# Mutating a helical minibinder against phosphoenolpyruvate synthase

The target, from Serratia plymuthica phosphoenolpyruvate synthase: METQHMMLPPLIKESCEAYSHVITASVPNFIFTGVVEGDVVSASSYDLENKIVGIEQADPGYDWIFTHNIKGFFTAYGGANSHMAIRAAELGIPAVIGAGEAAFERWVASHSLRIDCDSHTVKIIS

The starting binder, 67 residues long: SEEKERLAREIKEIFMEYMGRFRNRVVSAIKDSGLSEREKKRAVELLNAFISRIFLAFYAFIEELLQ

Predicted structure:
């Protein structure tokens, strides 16, 4: 969207400052309980052991990260009923699902995070 | 059924064990290769994409088994 997108005239566009539209805020879903703190890697890293892993989507294609001993993970997209959310709960792995692109980009670029699934907070440590 | 669910759980455990070992072994081979660092990064990305497709197919198999 928005732009984009339908088979209709572009006269109704959301690119103008005069138009106010509801920005759907990404509301993260914290999965399981407890607090984990650790080094952050993306899924493209060689070694995921004892890391907090960033993956963009919560679909079943990412289930392979659970073949490694990860501390926790976070996603930009997905909901509380996504595959990865359900698996995290089953395995007892703290996770933050659907944090949105902005939060995801900040977290995956950090060196370490603290994920607090009891208070529903994420803090960049370094 | 309960028996299908038990079998599916067992098959998932087997699959997870071998897929984790597979990825570890292939990543080691990539790291030890004579490829450039750029090529190694690309190879890991391709490996992850391949494994993701395998997991999608695996869960489709499990869904069919449970029907």
């Amino acid at each position: 969207m928005e732009t984009q997108h339908m088979m209709l005239p572009p006269l109704i566009k959301e690119s103008c400052e005069a138009y106010s539209h509801v920005i759907t805020a990404s509301v993260p879903n914290f999965i399981f309980t407890g607090v984990v703190e650790g080094d952050v890697v993306s899924a493209s890293s060689y070694d995921l052991e004892n890391k907090i892993v960033g993956i963009e989507q919560a679909d079943p294609g990412y289930d392979w990260i659970f073949t490694h001993n990860i501390k926790g993970f976070f996603t930009a997209y997905g909901g509380a009923n996504s595959h990865m959310a359900i698996r995290a709960a089953e395995l007892g792995i703290p996770a933050v699902i659907g944090a949105g692109e902005a939060a995801f980009e900040r977290w995956v670029a950090s060196h370490s995070l603290r994920i607090d699934c009891d208070s529903h907070t994420v803090k960049i440590i370094s | 059924s309960e028996e299908k669910e038990r079998l599916a759980r067992e098959i998932k455990e087997i699959f997870m064990e071998y897929m984790g070992r597979f990825r570890n072994r292939v990543v080691s081979a990539i790291k030890d290769s004579g490829l450039s660092e750029r090529e190694k990064k690309r190879a890991v990305e391709l490996l992850n994409a391949f494994i993701s497709r395998i997991f999608l197919a695996f869960y489709a198999f499990i869904e069919e088994l449970l029907q």

The target site combined helical residues P60, G61, D63, W64, F66, T67, H83 and R87 with loop residues A43, S44, S45, Y46, D59 and H68. The binder met it with M16, R23, V27 and K31 from helix 1, and V44, N48, I51, S52, F55, L56 and Y59 from helix 2.

All structures and binding effects described here are model predictions, not experimental measurements. Every mutation was made in the binder, and each variant was built from and compared with the incumbent, the best design up to that point.

## 1. Y59E

Y59E made no appreciable predicted difference, so the starting design remained the incumbent. The helix 2 tyrosine had hydrogen-bonded to target D63 and packed against D63 and H83. Glutamate only grazed target P60 and H83, and binder K12 now lay near the like-charged target R87. The contacts did not explain why these changes cost so little.

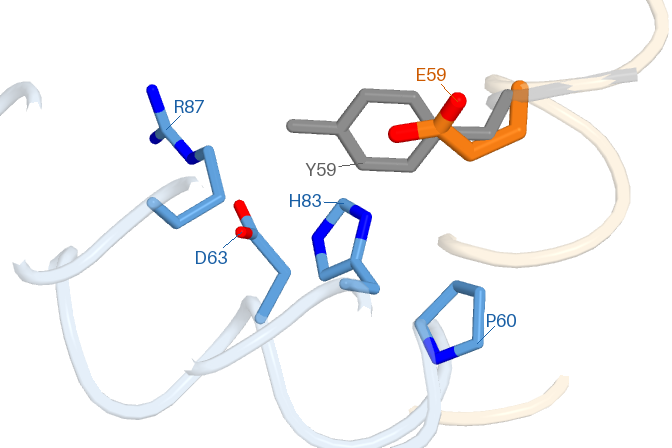
Y59E near target P60, D63, H83 and R87, with the old side chain in gray, the new one in orange and target residues in blue. These views use one predicted model apiece and draw its polar contacts as dashes; the discussion ignores those that don't recur across predictions.

## 2. Y59W

Y59W produced a predicted gain and became the incumbent. Tryptophan gave up the hydrogen bond to target D63 but kept the packing on D63 and H83 and extended it to P60 and R87. Its broader ring probably suited this patch, since proline, histidine and arginine can all lie against an aromatic face.

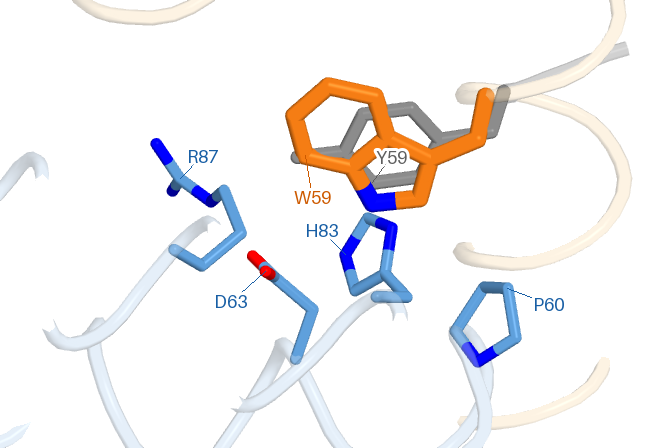
Y59W beside target P60, D63, H83 and R87.

## 3. F55Y+L56E

F55Y+L56E gave a predicted loss and was discarded. On helix 2, Y55 kept phenylalanine's packing on target D63 and W64 and added G61. E56 retained leucine's contact with target G61 but lost P60. Elsewhere, binder E45 reached target S44, while binder R23 and V27 left target H68 and Y46. A carboxylate may have been poorly suited to the proline-glycine surface, although the pair did not isolate it.

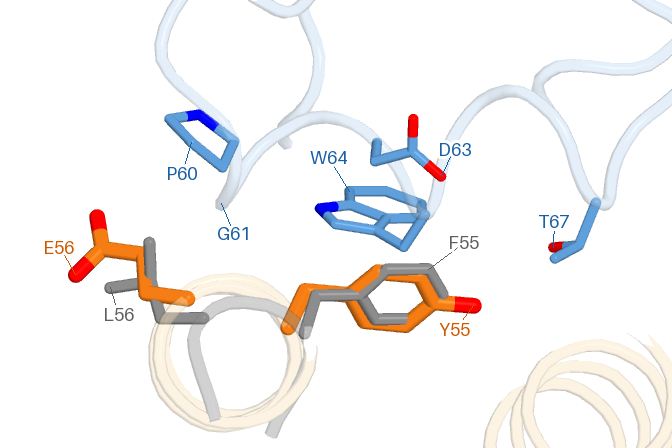
F55Y+L56E with target P60, G61, D63, W64 and T67.

## 4. F55W+L56M

A predicted loss followed F55W+L56M, and the incumbent stood. Both residues preserved the earlier packing, and W55 also reached target T67. Binder R23 gained a hydrogen bond to the backbone of target Y46, and binder N24 gained one to target H68. The added contacts left the loss unexplained.

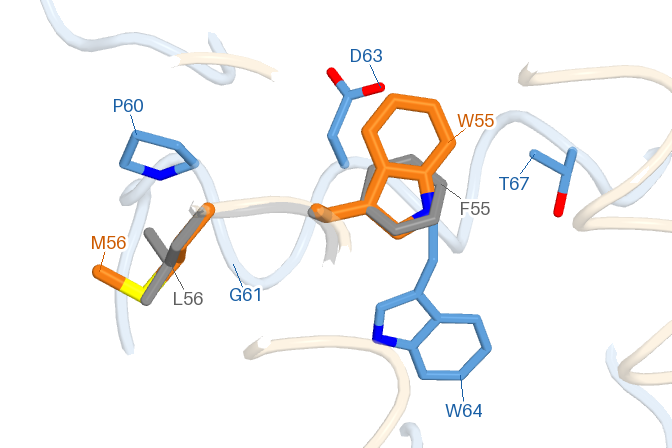
F55W+L56M with target P60, G61, D63, W64 and T67.

## 5. K40L+W59K

K40L+W59K was rejected with a large predicted loss. Leucine at helix 2 position 40 packed on target Y46, which lysine had only brushed. K59, however, kept just P60 from tryptophan's patch on the target, losing D63, H83 and R87. Reduced coverage and a positive charge near R87 were plausible causes, though K40L may have contributed.

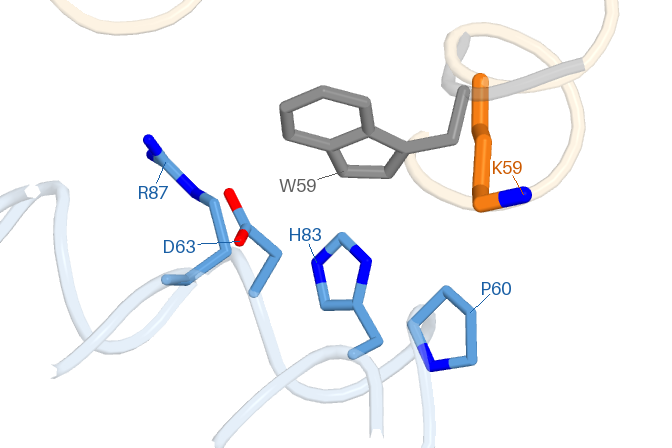
W59K near target P60, D63, H83 and R87.

## 6. R23E+K31Q

The helix 1 pair R23E+K31Q brought a predicted loss and was not kept. R23 had hydrogen-bonded to the backbone of target S45 and packed on W64 and H68, whereas E23 hydrogen-bonded to target T67 and H68. Q31 lost lysine's packing on target Y46. Binder V27 also left Y46, and binder S52 lost its hydrogen bond to target W64. The shorter side chains apparently covered these aromatic residues less well.

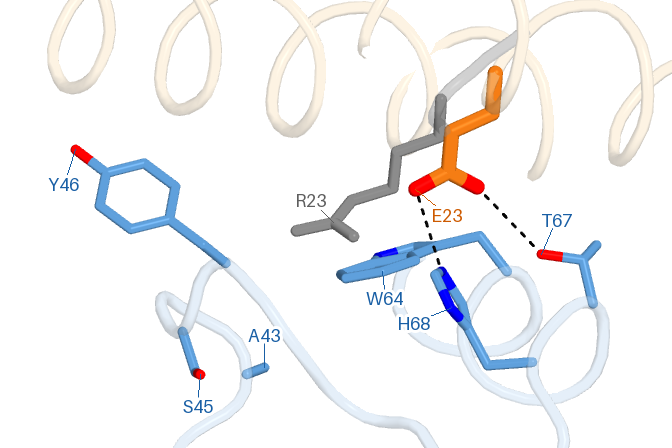
R23E among target A43, S45, Y46, W64, T67 and H68.

## 7. R23K+L56I

With R23K+L56I, predicted binding was essentially unchanged, as was the incumbent. Of the earlier target partners, K23 kept only W64 and I56 only G61. Binder V27 again left target Y46, and binder S52 lost its bond to W64. These contacts therefore seemed dispensable here, perhaps because both replacements preserved the chemical character of the originals.

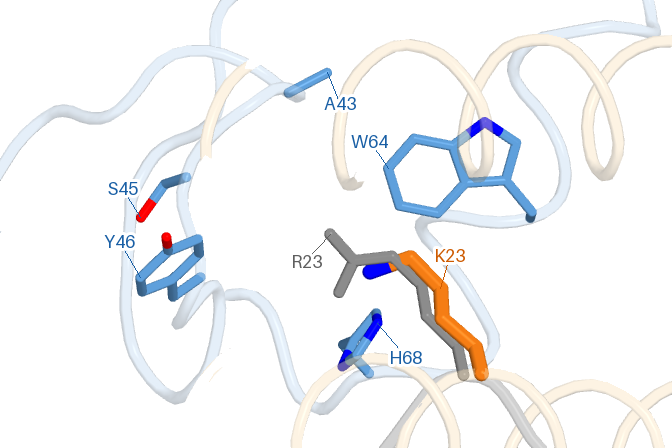
R23K among target A43, S45, Y46, W64 and H68.

## 8. R9E+I51D

R9E+I51D yielded a predicted gain and was carried forward with W59. Position 9, on helix 1, had no stable target contact before or after. D51, on helix 2, packed on target W64 as isoleucine had. The hydrogen bonds from binder R23 to the target S45 backbone and from binder S52 to target W64 disappeared. Nothing in these contacts accounted for the gain, and neither mutation could be credited alone.

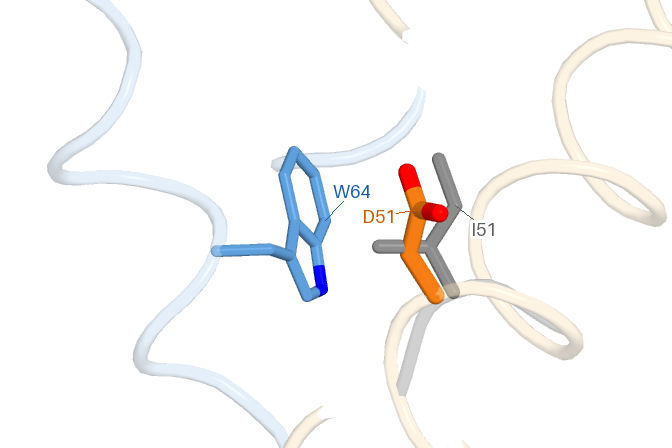
I51D beside target W64.

## 9. R23I+F55Y

R23I+F55Y caused a large predicted loss and was dropped. In the incumbent, R23 packed on target W64 and H68 and hydrogen-bonded to H68, while F55 packed on target D63 and W64. The variant could not be placed reliably, so its contacts were unknown. Isoleucine lacks arginine's reach and hydrogen-bond donors, which offered one possible explanation.

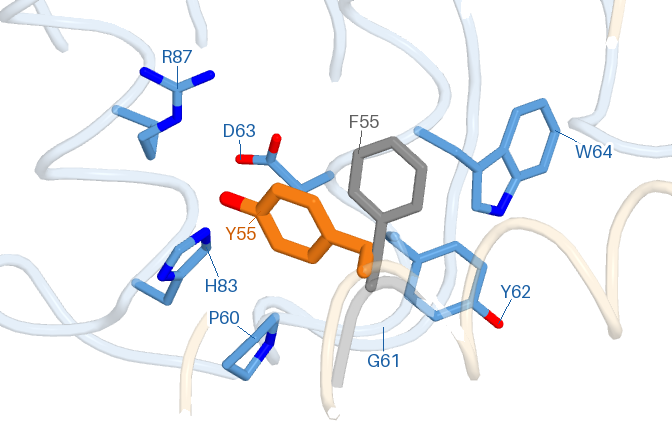
F55Y, laid onto the earlier design's pose, with target P60, G61, Y62, D63, W64, H83 and R87.

## 10. R23L+S52F

The predicted loss from R23L+S52F was large, leaving the incumbent in place. L23 gave up target W64 and H68 and merely skimmed T67. On helix 2, F52 packed on target G61 and Y62 but could not make serine's hydrogen bond to the G61 backbone. Binder F55 gained target G61 and T67, while binder L56 lost G61. The new packing apparently failed to replace what arginine and serine had supplied.

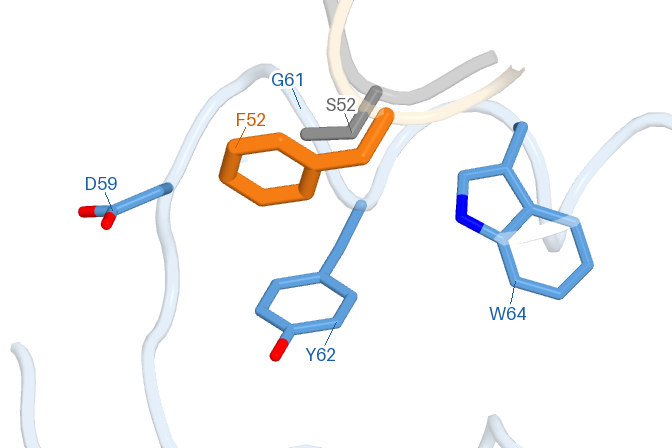
S52F near target D59, G61, Y62 and W64.

## 11. E2P+W59Y

E2P+W59Y led to a predicted loss and was set aside. Position 2, at the start of helix 1, made no lasting target contact as either residue. Y59 packed on target P60, D63 and H83 and hydrogen-bonded to D63 and R87, but lacked tryptophan's packing on R87. Together with variant 2, this suggested that ring area mattered more here than tyrosine's hydrogen bonds, although an effect of proline was not excluded.

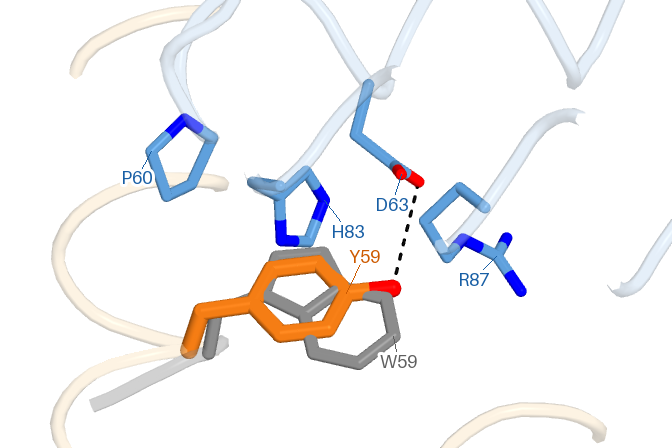
W59Y beside target P60, D63, H83 and R87.

## 12. M16Q+W59N

M16Q+W59N suffered a large predicted loss and went no further. The model found no dependable binding position. M16, on helix 1, had packed on target F66 and T67, and W59 had covered target P60, D63, H83 and R87. Polar amides were probably poor substitutes for these hydrophobic surfaces, but their separate effects were unresolved.

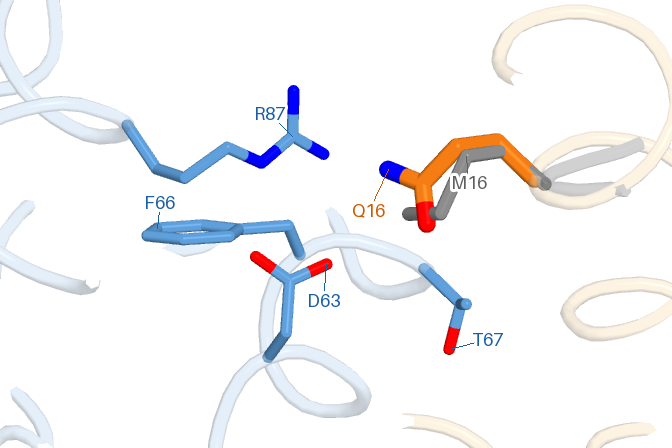
M16Q, laid onto the earlier design's pose, with target D63, F66, T67 and R87.

## 13. N48D+L56F

A large predicted loss ruled out N48D+L56F. On helix 2, D48 still packed on target W64 but lost asparagine's hydrogen bond to the backbone of target A43. F56 added target D59 to leucine's contacts with P60 and G61. Aspartate lacks the amide group that can donate to a backbone carbonyl, so the missing bond was a reasonable suspect, as was the bulkier residue at 56.

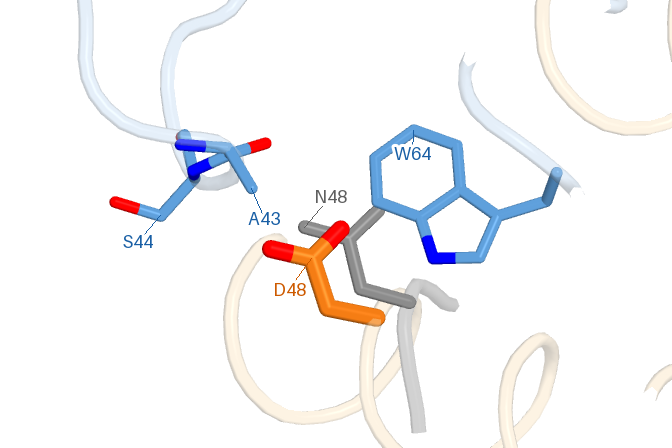
N48D near target A43, S44 and W64.

## 14. N48G+F55M

N48G+F55M also incurred a large predicted loss and was discarded. Its placement was too uncertain to assign contacts. Glycine removed the side chain that had bonded to target A43 and packed on W64, and it tends to destabilize helices. Methionine removed the ring lying against target D63 and W64. Either change could have weakened the fit around W64.

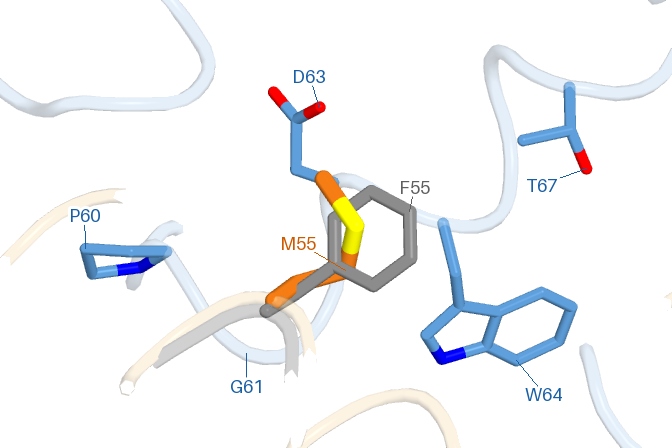
F55M, laid onto the earlier design's pose, with target P60, G61, D63, W64 and T67.

## 15. M16Y+S52D

For M16Y+S52D, the result was a large predicted loss, and the incumbent was retained. No trustworthy complex emerged. Tyrosine may have fitted less readily than flexible methionine against target F66 and T67. Aspartate replaced the serine hydroxyl bonded to the target G61 backbone with a negative charge near target D59, another possible penalty.

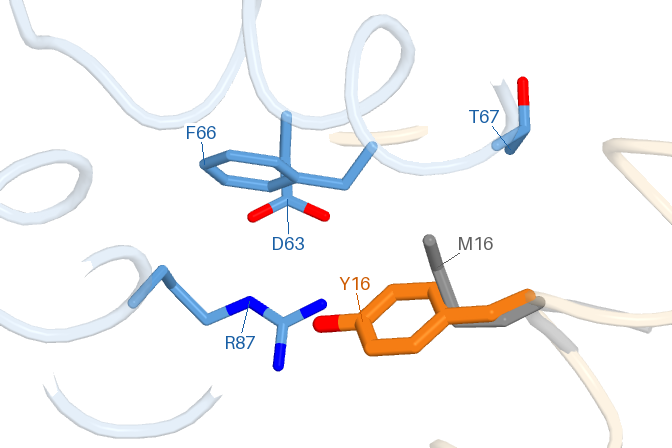
M16Y, laid onto the earlier design's pose, with target D63, F66, T67 and R87.

## 16. F55Y+L56I

F55Y+L56I delivered a predicted gain and became the incumbent. Y55 packed on target D63 and W64 just as phenylalanine had, while I56 kept target G61 and released P60. No new contact explained the improvement. Both mutations had appeared without benefit in other pairings, so their value seemed to depend on context. Tyrosine's acceptance here also pointed toward L56E and R23I as the likelier liabilities in variants 3 and 9.

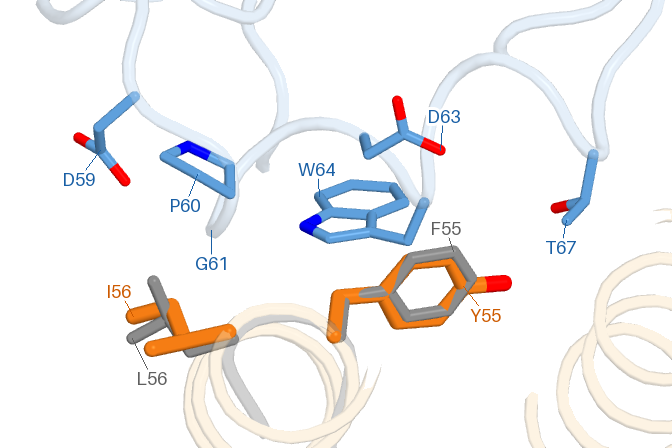
F55Y+L56I with target D59, P60, G61, D63, W64 and T67.

## 17. K40S+E45I

K40S+E45I, both on helix 2, resulted in a large predicted loss and was not adopted. In the incumbent, K40 packed on target Y46 and E45 lightly touched target S44. The variant had no reliable docked position. Serine was probably too short to reach Y46, and both replacements favor helices less than the originals, but these modest contacts did not fully explain the size of the loss.

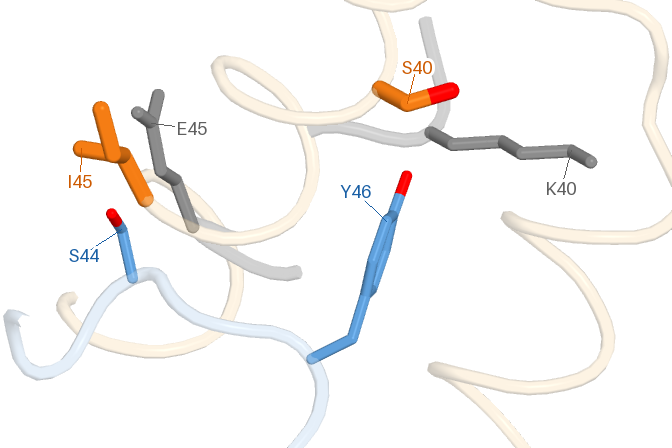
K40S+E45I near target S44 and Y46.

## 18. S28E+S52R

S28E+S52R was neutral in the prediction and did not displace the incumbent. Position 28, on helix 1, formed no persistent target contact with either side chain. R52 kept the packing on target G61 and exchanged serine's backbone hydrogen bond for a salt bridge with target D59. One polar interaction may have compensated for the other, and a large residue could evidently be accommodated.

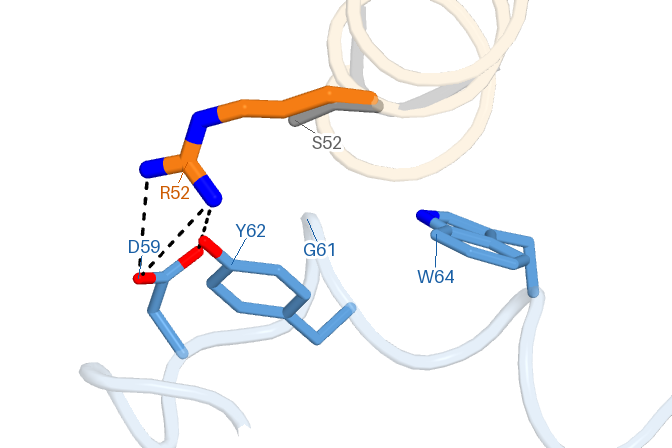
S52R near target D59, G61, Y62 and W64.

## The resulting design

Variant 16 was the best overall, carrying R9E+I51D+F55Y+L56I+Y59W. It showed a large predicted gain over the start, and its interface was modelled with confidence.

Its sequence: SEEKERLAEEIKEIFMEYMGRFRNRVVSAIKDSGLSEREKKRAVELLNAFDSRIYIAFWAFIEELLQ

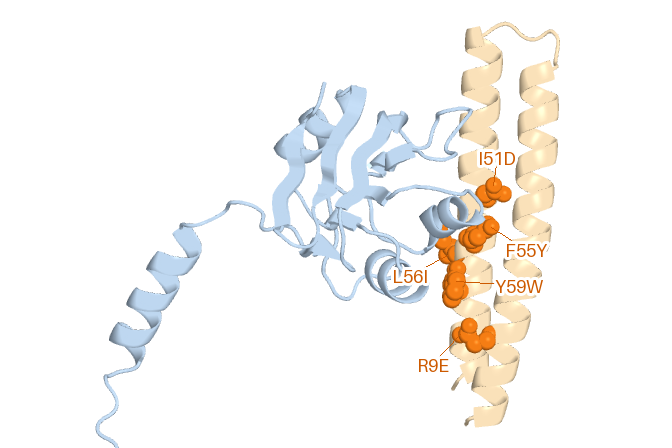
The final complex, with the target in pale blue, the binder in pale orange and side chains that differ from the start as orange spheres.

## What the target wanted

The predictions favored a helix 2 that surrounded target W64 with binder N48, D51 and Y55 and laid binder W59 across target P60, D63, H83 and R87. Tryptophan at 59 was the only gain isolated to one mutation. An asparagine at 48 and a serine at 52 supplied hydrogen bonds to the target backbone at A43 and G61, with arginine a tolerated alternative at 52. Tyrosine at 55 did best alongside isoleucine at 56, which lay on target G61.

On helix 1, the predictions favored methionine at 16 against target F66 and a long, positively charged residue at 23 against target W64. Binder K31, K40 and V44 covered target Y46.

Substitutions to avoid, with the caution that all were tested in pairs, included acidic or aliphatic residues at 23, aspartate or glycine at 48, aspartate or phenylalanine at 52, glutamate or phenylalanine at 56, and lysine or asparagine at 59. Extra contacts alone were no guarantee of better predicted binding.